# Fitting a helical minibinder to a NudC domain-containing protein

The starting design is an 84-residue minibinder that lays its second and third helices against the target, a nudC domain-containing protein 2-like sequence from Homosclerophorida, possibly one domain of the full protein. All structures and outcomes here are computed, and none has been checked by experiment.

Target: MTHFDEKAGIVQATTPWGSWSQTMDEIVIEVNVEDGTRGRDVTCDIKPSQITLNVKGKTILKGELFRTVIADDSVWTIEDQRLVRLTLVKSSRHVKTCWEALLKDQYALDAITLQNMQKKMALEKYQRQHPGFDFSGADVTGNYVDGGAPDDY

Starting design: SIAEEKAILRKEYEAAKEKIEELIERFKEKGFAEEFVEEVEDDLLAFLTAVEIMLGTNTPISEIKYALKLGEELFEKLEEIENQ

Predicted complex (target, then binder):
């Protein structure tokens, strides 16, 4: 079941350790960690098709990535000593190469979340091609039925 | 009504989609480079997705019409390339 985030323009997939999301260019992984966690407590190995993340000796995330990333441009940080954020730079930046899961065998998106991520990525691409166009009325996460908003315009 | 106007625009969207899909097949039949065809397909996916979202949300009718006009302009540009 997709968990919808109230933050505008961000579609996130919830996991036991936090969440992940994607844009046209990046995969963002956010891991909740024990308060006071420092960089020395984190071991993160990002390879083009493989990722391993350990925090305080515990493996949080390990496996083959769903699609490839540019490891040299990918980074991780620790935020507010409570959040480890990984930013993976996608090798392929097309709507059709949207990640359907975080790893090949784990953290697959449900159909609604995948559709919402694909829609957001398509809007990003379309807006880049047509920068004067205003998407302010579009809400990819707030309306799940076919008709859109009530007809009170 | 807005619902009636959106129904009309959905028909225009479906017609544009069909024309664009046929054009892509012609590019493939004429042997255009695979990379070019893939970029055209991705651009068209972005266009189709954007309009479908607008039709399914509270997007103003004028913005949906403008988006469809942009799609028509994309189609015309692609036809010019096909006719070289």
């Amino acid at each position: 079941m997709t968990h919808f985030d109230e933050k505008a323009g961000i579609v996130q997939a919830t996991t036991p350790w936090g969440s992940w999301s994607q844009t046209m260019d990046e995969i963002v992984i956010e891991v909740n960690v024990e308060d006071g966690t420092r960089g020395r407590d984190v071991t993160c190995d990002i390879k083009p098709s493989q990722i391993t993340l350990n925090v305080k000796g515990k493996t949080i995330l390990k496996g083959e990535l769903f699609r490839t990333v540019i490891a040299d441009d990918s980074v991780w940080t620790i935020e507010d000593q409570r959040l480890v954020r990984l930013t993976l730079v996608k090798s392929s930046r097309h709507v059709k190469t949207c990640w359907e899961a975080l790893l090949k065998d784990q953290y697959a998106l449900d159909a609604i979340t995948l559709q919402n991520m694909q829609k957001k990525m398509a809007l990003e691409k379309y807006q880049r091609q047509h920068p004067g166009f205003d998407f302010s009325g579009a809400d990819v996460t707030g309306n799940y039925v076919d008709g859109g908003a009530p007809d009170d315009y | 009504s807005i619902a009636e106007e959106k129904a009309i625009l959905r028909k225009e969207y479906e017609a544009a989609k069909e024309k664009i899909e046929e054009l892509i097949e012609r590019f493939k039949e004429k042997g255009f480079a695979e990379e070019f065809v893939e970029e055209v397909e991705d651009d068209l996916l972005a266009f189709l997705t954007a309009v479908e979202i607008m039709l399914g949300t509270n997007t103003p009718i004028s913005e949906i019409k403008y988006a469809l006009k942009l799609g028509e302009e994309l189609f015309e540009k692609l036809e010019e390339i096909e006719n070289q």

At one end of the interface, the binder's Glu39, Asp42 and Asp43 form salt bridges with target Lys125. Asp42 also hydrogen-bonds to the backbone of target Val95 and Lys96, and Asp43 to target Gln129. Further along helix 2, the binder's Ala46, Ala50, Ile53 and Met54 cover a largely nonpolar surface that includes target Ala122, Leu123, Tyr126 and Phe135. Helix 3 gathers around target Phe133.

Every replacement below is in the binder. Each variant is made from, and compared with, the parent sequence, meaning the best design up to that point.

## The acidic cluster and the middle of helix 2

What happens when D42S, D43E and A67S are made together?

Result: The variant is predicted to bind more weakly, and it cannot be placed reliably on the target. Serine lacks the charge that Asp42 offers target Lys125, glutamate lengthens the other acid, and Ser67 brings a hydroxyl to a site beside target Phe133. Any of these could contribute.

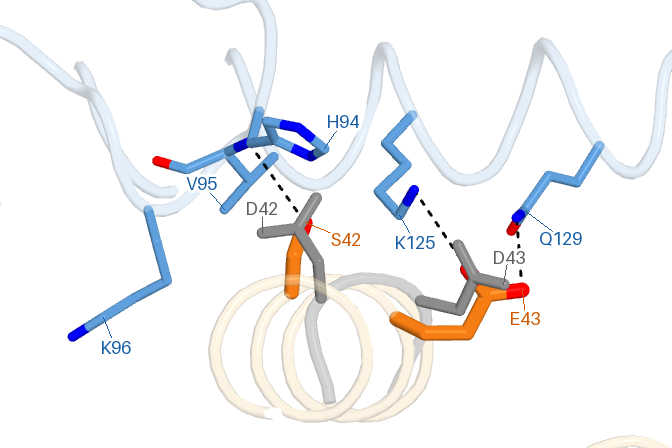
D42S and D43E near target Val95, Lys96, Lys125 and Gln129, with old side chains in gray, new ones in orange and target residues in blue. Dashes in these pictures mark polar contacts in a single prediction; only those that persist from model to model count as bonds in the text.

How does D43E fare alongside A50Q?

Result: The pair is predicted to impair binding, leaving the binding mode uncertain. The parent's Ala50 lies against target Tyr126 and Phe135, where a longer, polar glutamine may fit poorly. Since D43E is also present, this remains an inference.

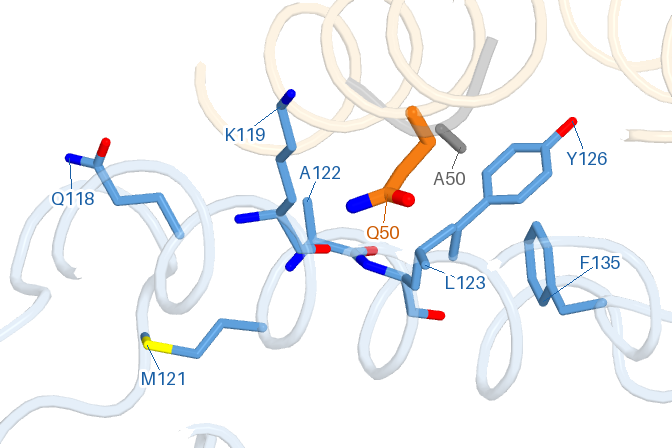
A50Q, overlaid on the earlier design's pose, near target Ala122, Leu123, Tyr126 and Phe135.

What is the effect of A46L with T57S?

Result: These replacements are predicted to be deleterious, and no dependable arrangement emerges. The binder's Thr57 only grazes the target from a loop, whereas Ala46 nestles against target Ala122 and Lys125. Crowding by leucine is therefore the likelier cause.

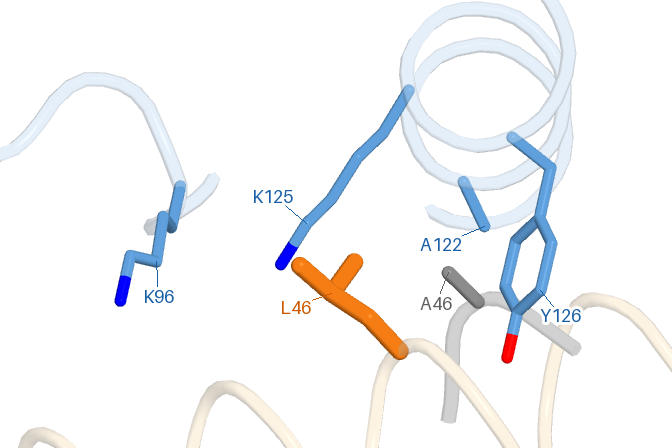
A46L beside target Lys96, Ala122, Lys125 and Tyr126.

What follows from combining E38D, D42E and Y66L?

Result: This variant is predicted to bind more tightly and becomes the parent sequence. Glu38 hardly reached target Lys96, but Asp38 forms a salt bridge with it. Glu42 preserves the backbone hydrogen bonds and the bridge to target Lys125, and Leu66 takes over the tyrosine's contact with target Phe133.

Some packing is lost, at target Lys119, Ala122 and, from the binder's Glu63, Phe133. The new salt bridge may outweigh this, although no replacement is tested separately.

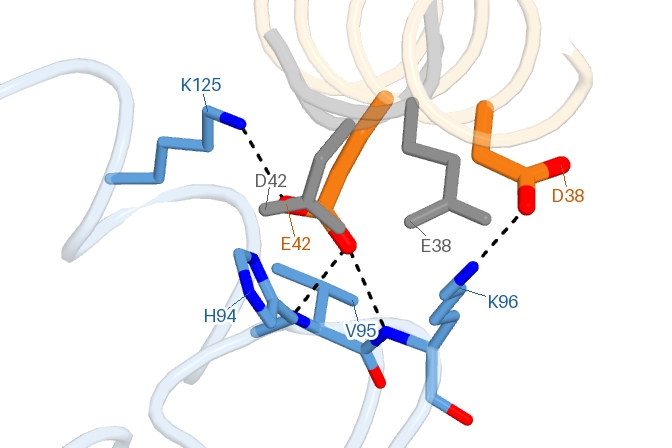
D42E and E38D with target His94, Val95, Lys96 and Lys125.

How does the complex respond to A46K and E52P?

Result: They are predicted to destabilize it severely, and the binder's placement becomes uncertain. Ala46 now rests against target Lys125 and Tyr126, so lysine would add bulk and a like charge. Glu52 has no lasting target contact, but proline there could disrupt helix 2.

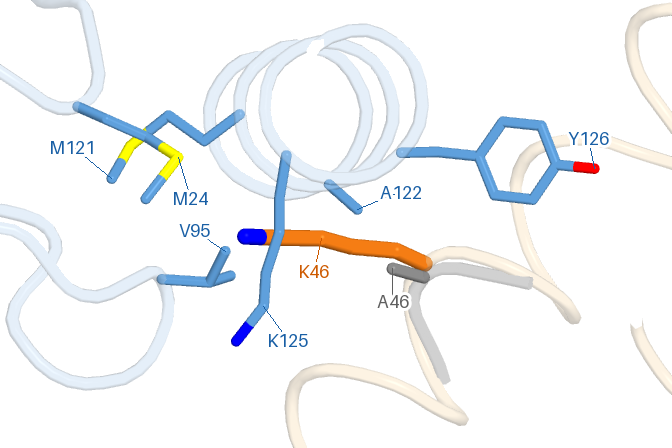
A46K, overlaid on the earlier design's pose, near target Ala122, Lys125 and Tyr126.

What do E42Q, F47M and M54A do as a set?

Result: The variant is expected to be a much weaker binder, with no well-defined complex. Glutamine can hydrogen-bond but cannot keep Glu42's salt bridge to target Lys125. Met47 removes an aromatic neighbor of target Tyr126, and Ala54 has far less reach toward target Phe133 and Phe135. Their separate costs are unknown.

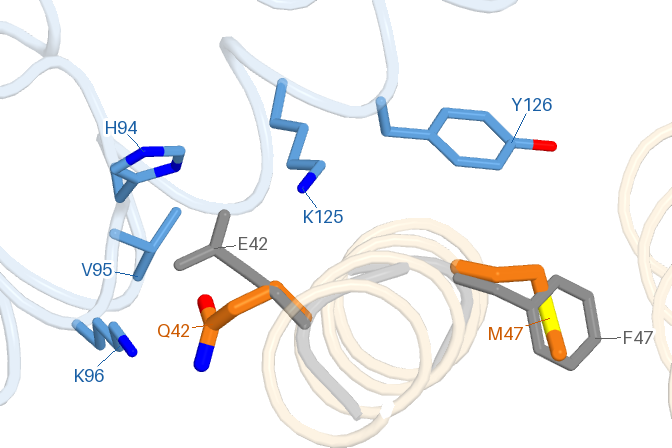
E42Q and F47M, overlaid on the earlier design's pose, near target Val95, Lys96, Lys125 and Tyr126.

## Along helix 2 and across to helix 3

What does E52Q do on its own?

Result: It is predicted to be neutral and is not carried forward. Gln52 touches target Asp146, whereas the glutamate had no persistent partner. Neither this contact nor the negative charge at position 52 seems to matter much.

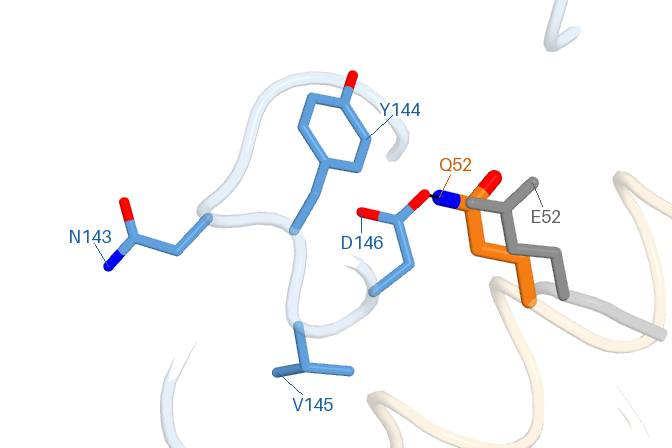
E52Q near target Asn143, Tyr144, Val145 and Asp146.

What about E52L together with M54F and L70I?

Result: Much weaker binding is predicted, and the model settles on no trustworthy pose. The flexible Met54 lies against target Phe133 and Phe135, where a rigid ring may not fit. Isoleucine branches closer to the backbone than Leu70 and may meet target His130 and Phe133 differently. An effect of Leu52 cannot be excluded.

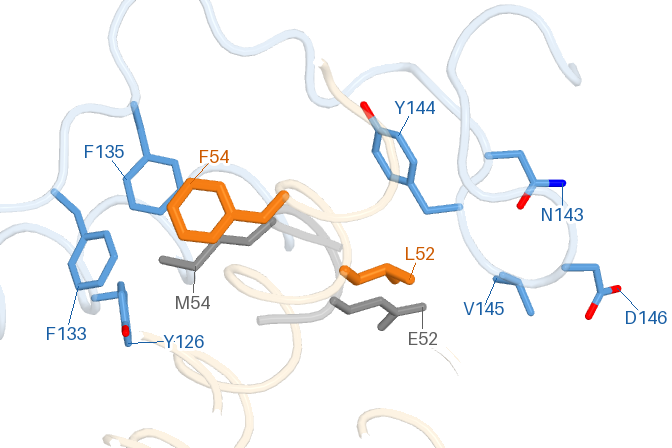
M54F and E52L with target Tyr126, Phe133, Phe135, Tyr144 and Asp146.

How do E42P, D43P and L70F affect the design?

Result: Together they are predicted to be strongly deleterious, with no credible placement. The prolines remove both residues' salt bridges to target Lys125 and their side-chain hydrogen bonds. Consecutive prolines are also likely to break helix 2, which obscures any effect of Phe70 beside target His130 and Phe133.

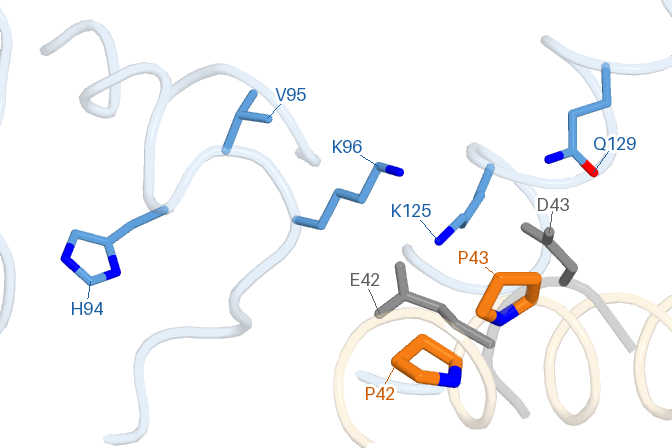
E42P and D43P near target Val95, Lys96, Lys125 and Gln129.

What does the single replacement V40A do?

Result: It is predicted to improve binding and joins the parent sequence. Neither valine nor alanine here has a steady target contact. Elsewhere, the binder's Leu45 meets target Ala122 and Ile53 meets target Phe135, while Phe47 eases away from target Tyr126. Alanine favors helices and may let helix 2 settle differently, but the contacts give no direct explanation.

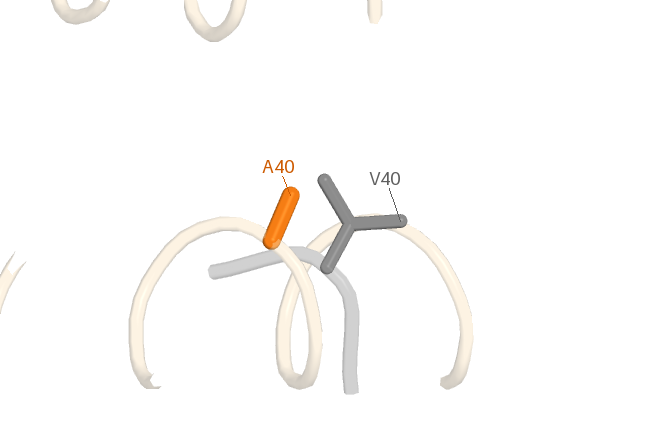
V40A, with no target residue near enough to be drawn.

What comes of pairing D38E with F47Y?

Result: The pair is predicted to impair binding sharply. Glu38 keeps the salt bridge to target Lys96, and Tyr47 lies against target Tyr126, which Phe47 only brushed. However, the Leu45 and Ile53 contacts that arrived with V40A disappear. A local gain may come at the expense of the wider fit, though the contacts hardly explain so large a drop.

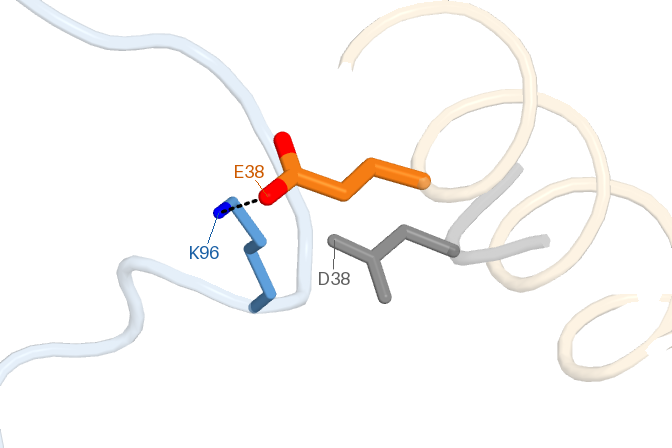
D38E beside target Lys96.

How does a variant carrying E42L, D43Y and A67G compare?

Result: It is expected to be a far weaker binder, and its position on the target is unresolved. Leucine and tyrosine cannot form salt bridges with target Lys125, and Leu42 has no polar group for the backbone of target Val95 and Lys96. Gly67 also gives up the methyl group touching target Phe133 and may loosen helix 3.

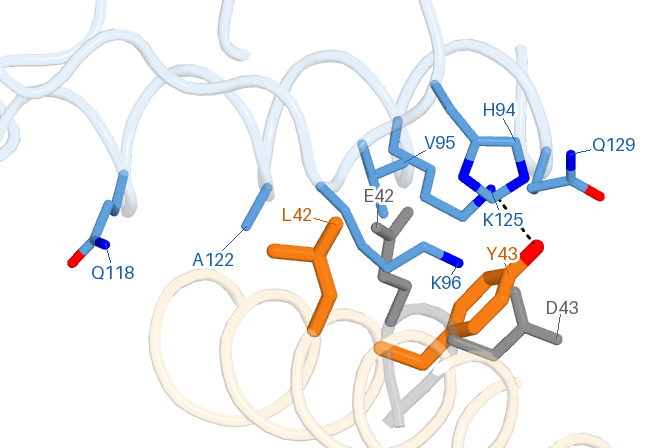
E42L and D43Y near target Val95, Lys96, Lys125 and Gln129.

What does A46K do without an accompanying replacement?

Result: It is predicted to destabilize the complex greatly, again without a reliable pose. Lysine alone is thus enough, with no proline involved. Together with the A46L variant, this suggests that the space against target Lys125 and Tyr126 suits a small side chain. Repulsion from Lys125 may add to the cost.

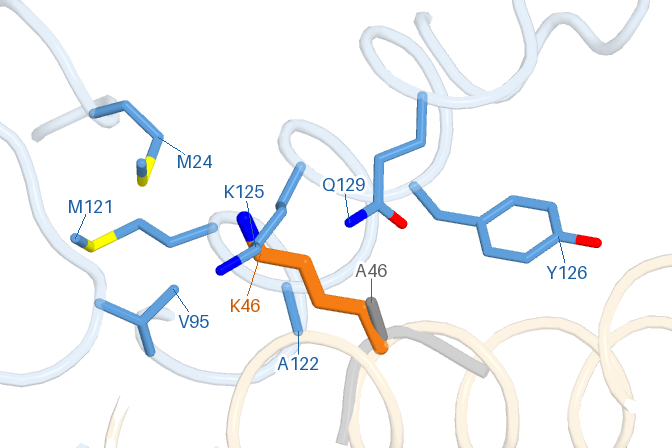
A46K, overlaid on the earlier design's pose, near target Ala122, Lys125, Tyr126 and Gln129.

## Around the target's phenylalanines and back to Lys125

What is the outcome of I53Y with E63M?

Result: The replacements are predicted to be beneficial, and both enter the parent sequence. Tyr53 keeps the isoleucine's contacts with target Leu123 and Phe135 while trading target Tyr144 for Ala138. Met63 settles against target Phe133, which Glu63 scarcely touched, and removes a charge that lay near target Asp134 in the starting design. Better coverage of the nonpolar surface is a plausible reason, but the credit cannot be divided.

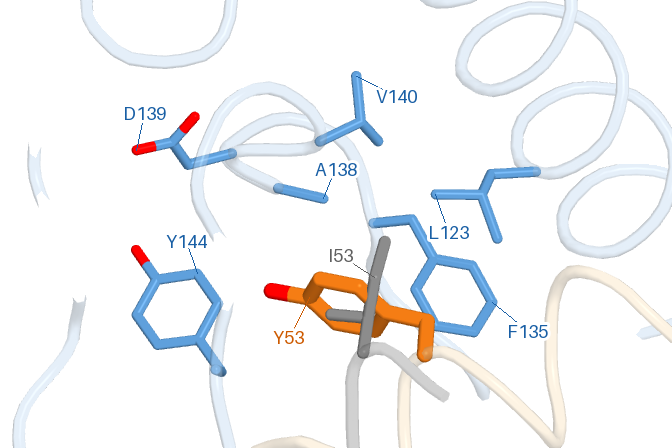
I53Y with target Leu123, Phe135, Ala138 and Tyr144.

Does L66M make a difference?

Result: Predicted binding is essentially unchanged, so the parent keeps Leu66. Both side chains contact target Phe133, as the original tyrosine did. This site appears to accept hydrophobic side chains of differing shape.

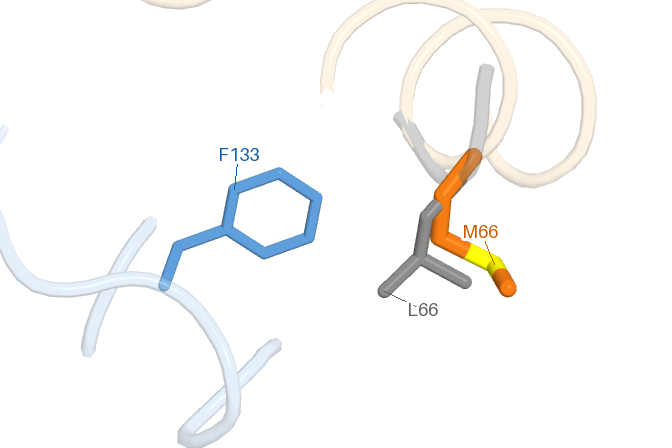
L66M beside target Phe133.

How do E39R, A67Y and L70F act together?

Result: The variant is predicted to bind much more weakly and has no convincing docked arrangement. Arg39 turns a salt bridge with target Lys125 into a pairing of like charges. Meanwhile, large rings replace Ala67 and Leu70, which both touch target Phe133. Repulsion, crowding or both could be responsible.

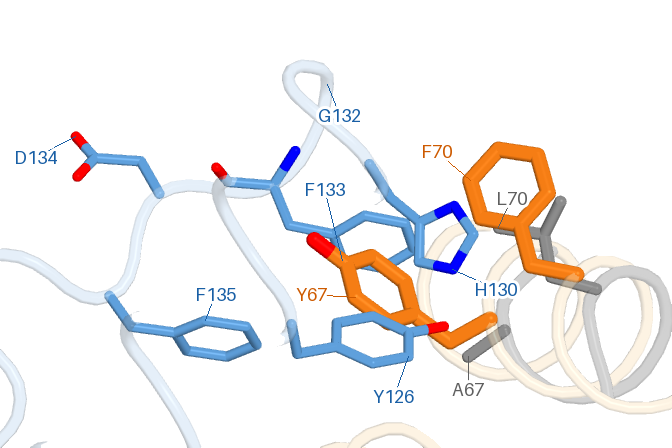
L70F and A67Y, overlaid on the earlier design's pose, near target Tyr126, His130, Phe133 and Phe135.

What happens with E39L and M54Y?

Result: They are predicted to be highly deleterious, leaving the pose in doubt. Leu39 forfeits the salt bridge to target Lys125. Tyr54, like phenylalanine earlier, puts a rigid ring where methionine meets target Phe133 and Phe135. Either could account for the decline.

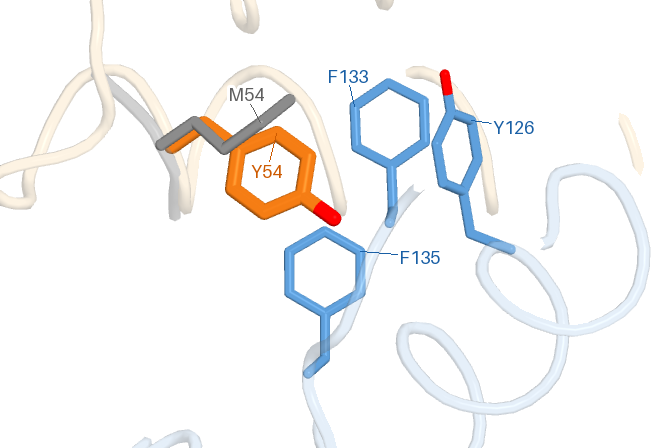
M54Y, overlaid on the earlier design's pose, near target Tyr126, Phe133 and Phe135.

What is the effect of F47I with M54E?

Result: This pair is predicted to impair binding greatly. The binder shifts, and its Glu39 loses the salt bridge to target Lys125. Ile47 gains contact with target Tyr126, but Glu54 retains only Phe135 of the methionine's aromatic partners. A carboxylate probably suits this nonpolar patch poorly, although Ile47 may share responsibility.

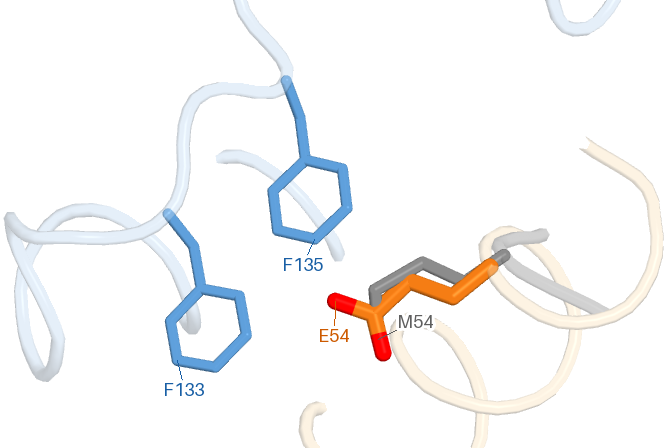
M54E beside target Phe133 and Phe135.

## The whole interface

The best design overall carries E38D, V40A, D42E, I53Y, E63M and Y66L. It is predicted to bind much more tightly than the starting design, and its interface is modelled with confidence.

Final design: SIAEEKAILRKEYEAAKEKIEELIERFKEKGFAEEFVDEAEEDLLAFLTAVEYMLGTNTPISMIKLALKLGEELFEKLEEIENQ

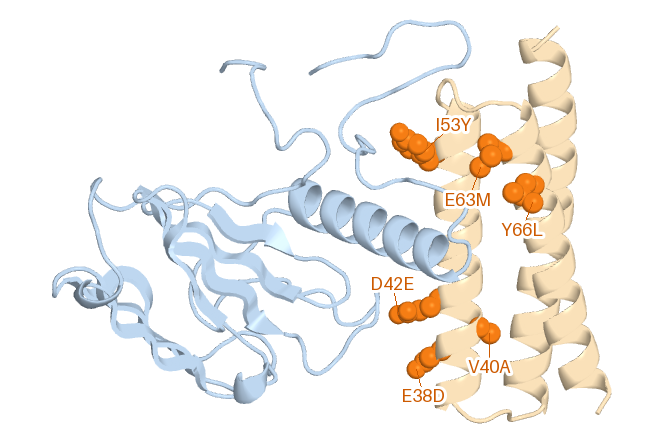
The final complex, with the target in pale blue, the binder in pale orange and side chains that differ from the start as orange spheres.

The predictions favor an acidic cluster facing the target's lysines: binder Asp38 at Lys96, and Glu39, Glu42 and Asp43 around Lys125. Position 42 also hydrogen-bonds to the backbone of target Val95 and Lys96, which either acid can do. Behind the cluster, alanine is preferred to valine at binder position 40.

They also favor small residues where the binder lies close to the target, at Ala46, Ala50 and Ala67, with larger hydrophobic side chains around them. The binder's Tyr53 covers target Leu123 and Phe135, while Met54, Met63, Leu66 and Leu70 surround target Phe133. Position 66 accepts methionine too, and position 52 accepts glutamine.

The predictions argue against removing or reversing the cluster's charges, putting proline in helix 2, enlarging the close-set alanines, or replacing Met54, Phe47 or Leu70 with the residues tried. Of these cautions, only lysine at position 46 is tested alone; the others rest on combined replacements and are less certain.